Nanobody variants against a Bacillaceae DUF2922 domain-containing protein

Target sequence: METNLELVFLATDGKTVRITVNDPKDDLNEEIIRNVMNQILTANVFETSSGASLASIKEARKISKNTEVFSL

Starting nanobody, numbered sequentially along the chain: EVQLVESGGGLVQPGRSLTLSCAASGFTINFVKVGWYRQAPGKQRELVAAIYSERTTYADSVKGRFTISRDNAKNSIYLQMNSLRPEDTALYYCAIILLVDVDDGPPFYALYWGQGTQVTVSS

Backbone model:
């Protein structure tokens, strides 16, 4: 099973910004995710190509993918 | 407040070793890619080594000589530099490296880094 965590923010220009974390830790919970997202928002370390920065937290997504192989 | 504090630089002779340390505060590095960049006088900043989860990458010029490691409990990363050469002389930066995807653009890496620590390799 492949699991990714997407941290989704709104930028100052209204577009979404997604930051991907591969193989998130097993003890991940909403409080830890919120703390990490707030740390990223507070760090304010980049601009998008249009010159926007992060404005607010939108959501976090946990995406799991399973692959089943049938040997024929 | 997010701070990255590099240490361990200095003046050393060719062939010697140094260990660089980077302590992070205000940011939990466990969940992100982190690494070391360097900038020699008159040159562009270049990636030296990076670590994400259990995967490491190295610049070709340092493979086999440098080793990156991380201690998540101490919120710190390290760069062991062996067999140092004069061309390794540079200001070395610890960095948090974020993979960013925006609606209308190609993905890119955003960096956050500290003041750096100077490494000088000279006779």
């Amino acid at each position: 099973m492949e699991t990714n965590l997407e941290l989704v923010f709104l930028a100052t220009d209204g577009k979404t910004v997604r930051i991907t974390v591969n193989d998130p830790k097993d003890d991940l919970n909403e409080e830890i995710i919120r703390n990490v997202m707030n740390q990223i928002l507070t760090a304010n370390v980049f601009e998008t190509s249009s010159g926007a920065s992060l404005a607010s937290i939108k959501e976090a997504r946990k995406i799991s993918k399973n692959t089943e192989v049938f040997s024929l | 407040e997010v701070q990255l504090v590099e240490s361990g630089g200095g003046l050393v002779q060719p062939g010697r070793s140094l260990t660089l340390s980077c302590a992070a505060s205000g940011f939990t590095i466990n969940f992100v890619k982190v690494g070391w960049y360097r900038q020699a006088p008159g040159k562009q900043r270049e990636l030296v080594a990076a670590i994400y989860s259990e995967r490491t990458t190295y610049a070709d010029s340092v493979k086999g000589r440098f080793t990156i490691s991380r201690d998540n409990a101490k919120n710190s990363i390290y760069l062991q530099m062996n067999s140092l050469r004069p061309e390794d002389t540079a200001l070395y930066y610890c960095a948090i490296i974020l993979l960013v995807d925006v609606d209308d653009g190609p993905p890119f890496y955003a960096l956050y880094w500290g003041q750096g620590t100077q490494v000088t390799v000279s006779s």

All structures and binding outcomes here are predictions from modelled complexes, not measurements.

1. Q: F27Y+Y52K changes the binder's CDR1 and CDR2. The starting sequence, our working design, has no reliable docking position, so its residues' contacts are unknown. Would this variant outcompete it for the target? A: Plausibly not; they look evenly matched in the prediction. Binder Tyr27 rests against target Gln39 and Ile40, and binder Lys52 against target Asn22, but these contacts bring no evident advantage. Neither mutation is kept.

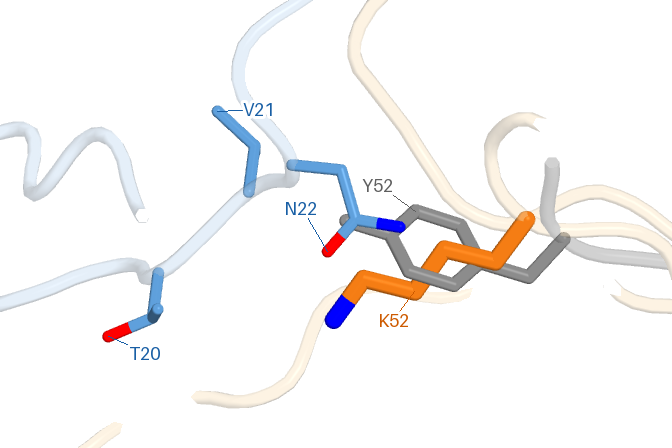
Y52K, with the old side chain in gray, the new one in orange, and target Thr20, Val21 and Asn22 in blue. Only one of the repeated predictions is pictured each time, with dashes for its possible hydrogen bonds; the text follows the consensus of the predictions, so the two can differ.

2. Q: F27L+A110R replaces an aromatic ring in CDR1 with leucine and adds a positive charge to CDR3. Would this variant bind less well than the working design? A: No, it is predicted to bind about as well. It too lacks a dependable placement, so there are no contacts to interpret, and it is set aside.

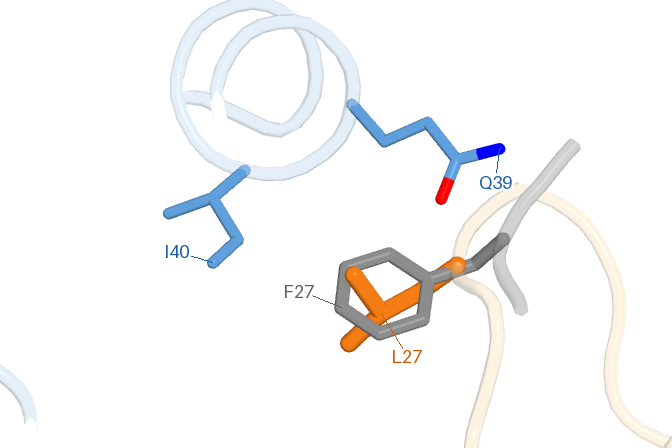
F27L, shown with target Gln39 and Ile40.

3. Q: D103I+F108L removes an acid and an aromatic ring from CDR3, in favor of aliphatic side chains. Rate it: helps, hurts, or neutral? A: It hurts predicted binding and is dropped. The docking stays uncertain, and the effects of the two mutations cannot be separated.

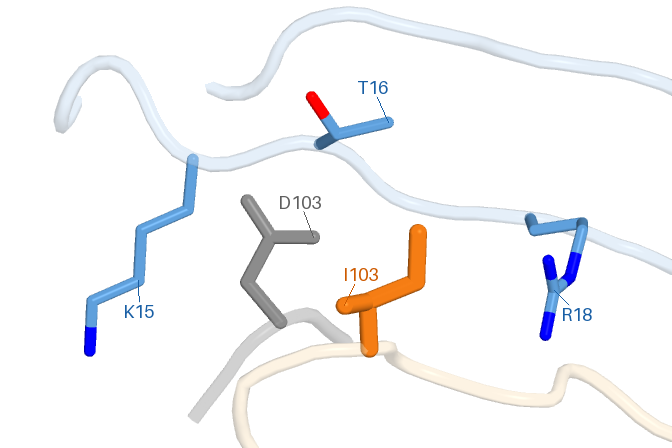
D103I, shown with target Lys15, Thr16 and Arg18.

4. Q: L98F puts a larger hydrophobic side chain in CDR3. For binding to the target, is it an upgrade or a downgrade? A: Neither; it is a predicted sideways move. Binder Phe98 lies against target Ile19 and Ile40. These nonpolar neighbors seem to tolerate a ring without rewarding it, and the working design retains Leu98.

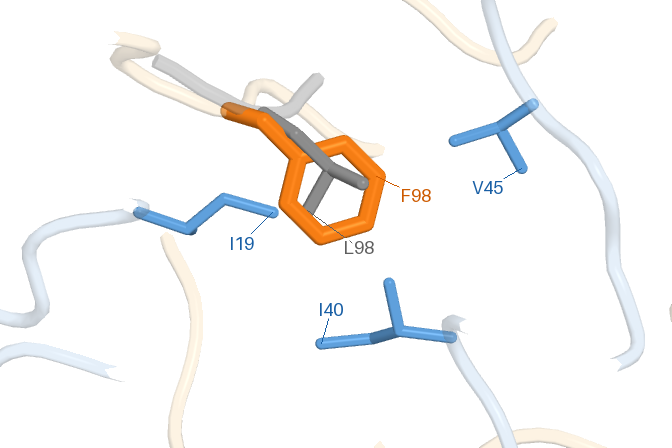
L98F, shown with target Ile19, Ile40 and Val45.

5. Q: V100L enlarges a CDR3 side chain by one carbon. Is this variant predicted to be the better binder? A: No, predicted worse, so the binder keeps Val100. Size or branching may matter here, though there is no trustworthy model of the contacts to confirm it.

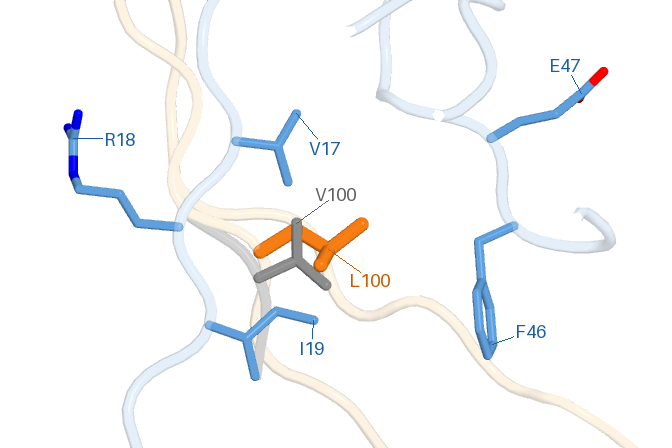
V100L, shown with target Val17, Arg18, Ile19, Phe46 and Glu47.

6. Q: V102S makes a CDR3 residue smaller and polar. Is this variant a stronger or weaker binder than the working design? A: Neither; it is expected to be about on par. Binder Ser102 touches target Val17. Valine does not appear essential in this background, but serine offers no gain and is not adopted.

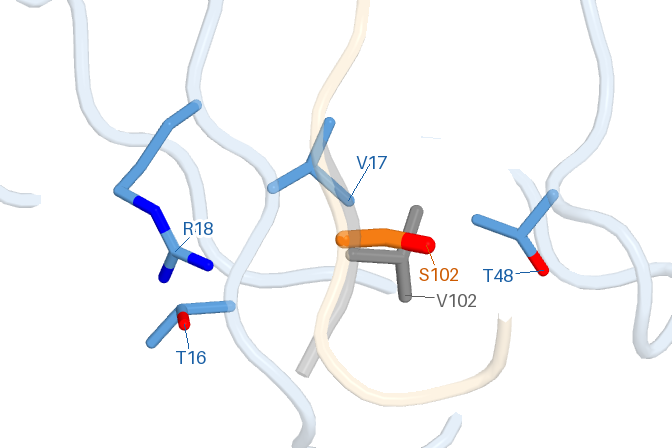
V102S, shown with target Thr16, Val17, Arg18 and Thr48.

7. Q: Y52K+L98K places lysines in CDR2 and CDR3. Would this variant outcompete the working design? A: No, it is predicted to lose, and it is discarded. Its position on the target is unresolved. Y52K was tolerated alongside F27Y, so suspicion falls on the charge at binder position 98, although L98K is not tested alone.

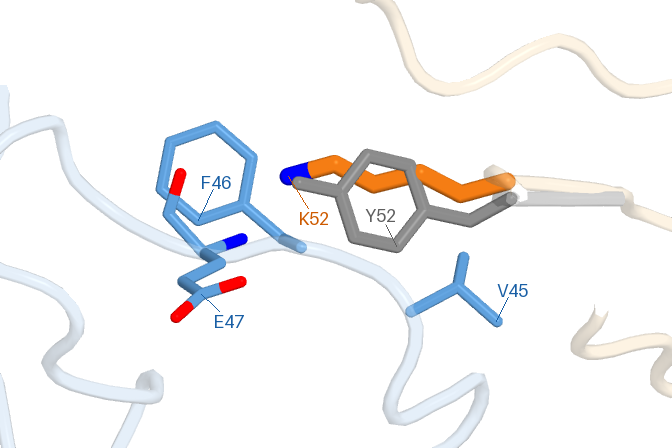
Y52K, with the old binder laid onto the new pose and target Val45, Phe46 and Glu47 drawn.

8. Q: Y52N+L98D gives the same two positions an amide and an acid. Would this variant bind less well than the working design? A: Yes, less well by prediction, so it is also discarded. No contacts can be assigned. Both variants with a charge at binder position 98 lose while phenylalanine is tolerated, suggesting a nonpolar preference, but both also alter position 52.

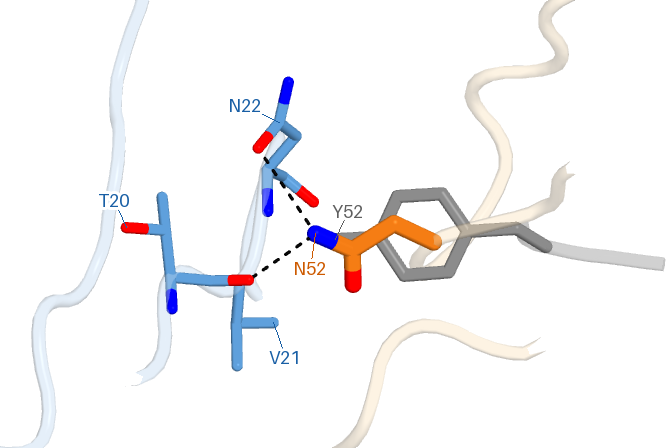
Y52N, shown with target Thr20, Val21 and Asn22.

9. Q: V100D exchanges a CDR3 valine for an acid of similar size. Does it help, hurt, or make no difference? A: It hurts computed binding, and the binder's Val100 stays. No reliable complex explains why. Lost hydrophobicity could contribute, but cannot be the whole story at this position, since leucine also does worse.

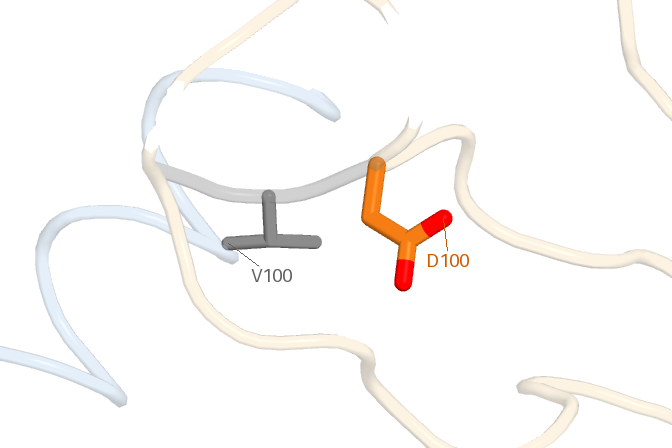
V100D, with the old binder laid onto the new pose and no target residue near enough to draw.

10. Q: V100W+A110Y brings two large aromatic side chains into CDR3. Is it an upgrade or a downgrade? A: A predicted downgrade, leaving the working design unchanged. The docking is again uncertain. Either mutation could be responsible, though the result fits the idea that binder position 100 prefers valine's compact, nonpolar shape.

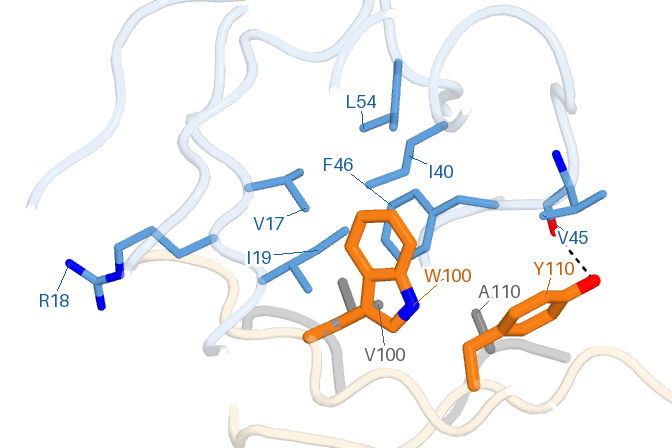
V100W+A110Y, shown with target Val17, Arg18, Ile19, Ile40, Val45, Phe46 and Leu54.

11. Q: D101Q replaces a CDR3 acid with a longer, neutral amide. Is this variant predicted to be the better binder? A: Yes, predicted far better, and it becomes the working design. The nanobody now has a well-defined placement, in which its Gln101 makes a backbone-to-backbone hydrogen bond with target Arg18 and also hydrogen-bonds to it through a side chain. Arg18 lies in a target strand. Glutamine generally suits an extended backbone better than aspartate, so it may help CDR3 pair with that strand, even though charge alone would argue for an acid beside arginine.

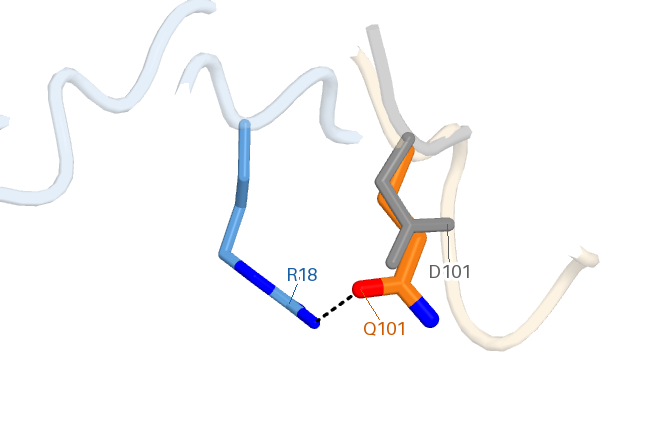
D101Q, shown with target Arg18.

12. Q: F31Y+Y52E alters CDR1 and CDR2. Binder Phe31 sits against target Lys25, Leu28, Ile32 and Val36. Binder Tyr52 touches target Val21 and Pro24 and hydrogen-bonds to the backbone of target Lys25. Is this variant a stronger or weaker binder than the working design? A: Stronger, as modelled, and both mutations carry forward. Binder Tyr31 keeps the ring's contacts and adds packing and a hydrogen bond with target Asp27. Binder Glu52 instead meets target Asn22, bonding to its backbone, while binder Ser53 gains a hydrogen bond to the backbone of target Asp23. The new polar contacts plausibly explain the gain, but neither mutation can be credited alone.

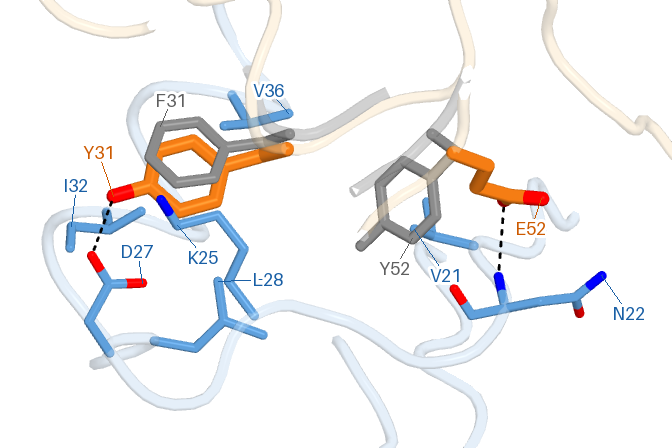
F31Y+Y52E, shown with target Val21, Asn22, Lys25, Asp27, Leu28, Ile32 and Val36.

13. Q: N30V+L111H changes CDR1's Asn30, which leans on target Lys25, and CDR3's Leu111, which only grazes target Val45. Would this variant outcompete the working design? A: Yes, the prediction is that it would, and it becomes the working design. Binder Val30 still meets target Lys25, and binder His111 just brushes target Val45. Valine might suit the hydrocarbon stem of lysine, but the unchanged contacts do not explain the gain or show which mutation supplies it.

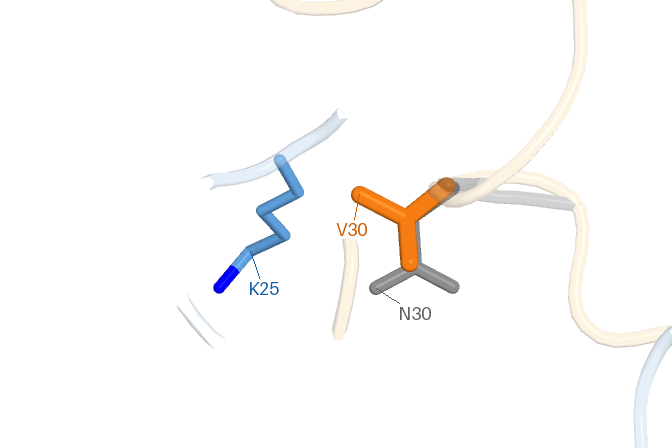
N30V, shown with target Lys25.

14. Q: G26N+L99I changes CDR1's Gly26, in marginal contact with target Gln39, and CDR3's Leu99, whose backbone hydrogen-bonds to that of target Thr20. Would this variant bind less well than the working design? A: No, it is expected to bind about as well, and it is not kept. Binder Asn26 remains peripheral, and binder Ile99 preserves the backbone bond. A salt bridge between binder Arg55 and target Asp23 disappears without evident cost, suggesting that it is not decisive.

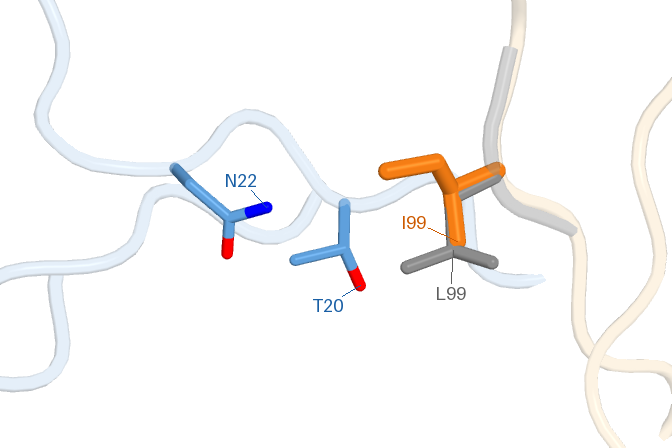
L99I, shown with target Thr20 and Asn22.

15. Q: Y31R replaces the CDR1 tyrosine that contacts target Lys25, Asp27, Leu28, Ile32 and Val36 and hydrogen-bonds to Asp27. Rate it: helps, hurts, or neutral? A: It hurts predicted binding severely, so the binder keeps Tyr31. Binder Arg31 forms a salt bridge with target Asp27 and still reaches target Leu28, Ile32 and Val36, but both it and binder Val30 lose touch with target Lys25. A flexible, charged side chain probably covers this hydrophobic patch less well than a ring, and may repel the lysine.

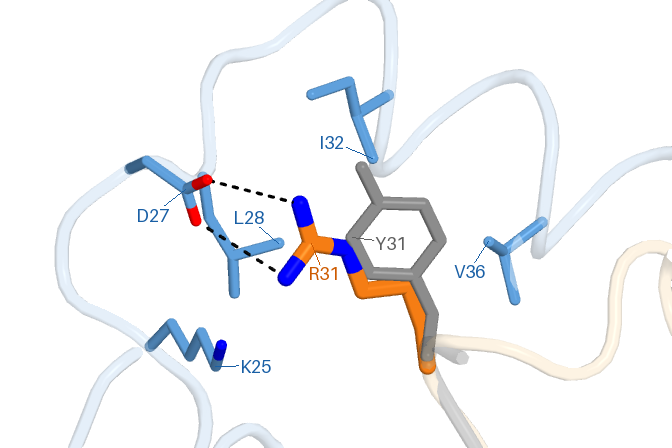
Y31R, shown with target Lys25, Asp27, Leu28, Ile32 and Val36.

16. Q: L99Q puts a polar side chain on the CDR3 residue that pairs its backbone with target Thr20. Is it an upgrade or a downgrade? A: Neither; the modelling gives a sideways move, and the binder keeps Leu99. Binder Gln99 holds the same backbone bond, and binder Glu52 gains a hydrogen bond to target Asn22. With leucine, isoleucine and glutamine all tolerated, this position seems to act mainly through its backbone.

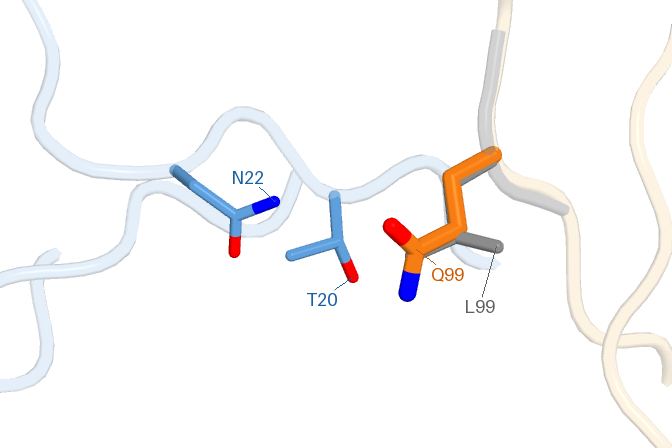
L99Q, shown with target Thr20 and Asn22.

The best design overall is variant 13, which carries N30V+F31Y+Y52E+D101Q+L111H and is predicted to bind far better than the start, with a confidently modelled interface.

Final sequence: EVQLVESGGGLVQPGRSLTLSCAASGFTIVYVKVGWYRQAPGKQRELVAAIESERTTYADSVKGRFTISRDNAKNSIYLQMNSLRPEDTALYYCAIILLVQVDDGPPFYAHYWGQGTQVTVSS

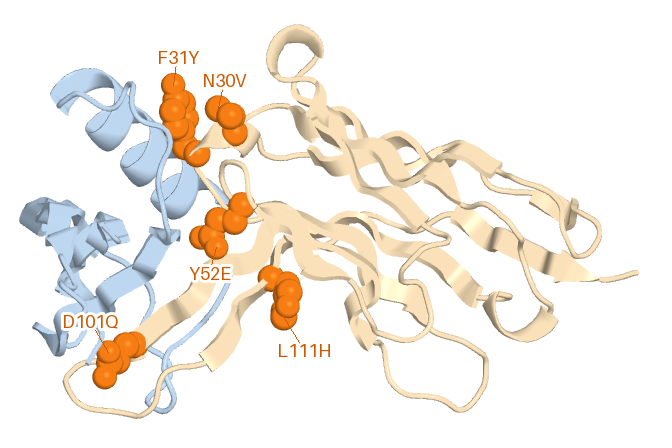
The whole final complex, with the target in pale blue, the binder in pale orange, and side chains that differ from the start as orange spheres.

The predictions favor a binder whose CDR3 runs along the target's strand, pairing the backbones of binder positions 99, 101 and 103 with target Thr20, Arg18 and Thr16. Glutamine at 101 is the clearest single gain, while the side chain at 99 can vary. Nearby, nonpolar residues seem preferred: leucine or phenylalanine at 98 against target Ile19, and valine at 100 against target Phe46.

In CDR1, the predictions favor an aromatic ring at 31 over target Leu28, Ile32 and Val36, with tyrosine also bonding to target Asp27. In CDR2, Glu52 and Ser53 offer hydrogen bonds to the target's backbone, though binder Glu52, like Val30 and His111, is supported only as part of a pair of mutations. The binder choices to avoid are aspartate at 101, arginine at 31 despite its salt bridge, and leucine or aspartate at 100. Charges at 98 are suspect, and the combinations D103I+F108L and V100W+A110Y are also disfavored in the starting background.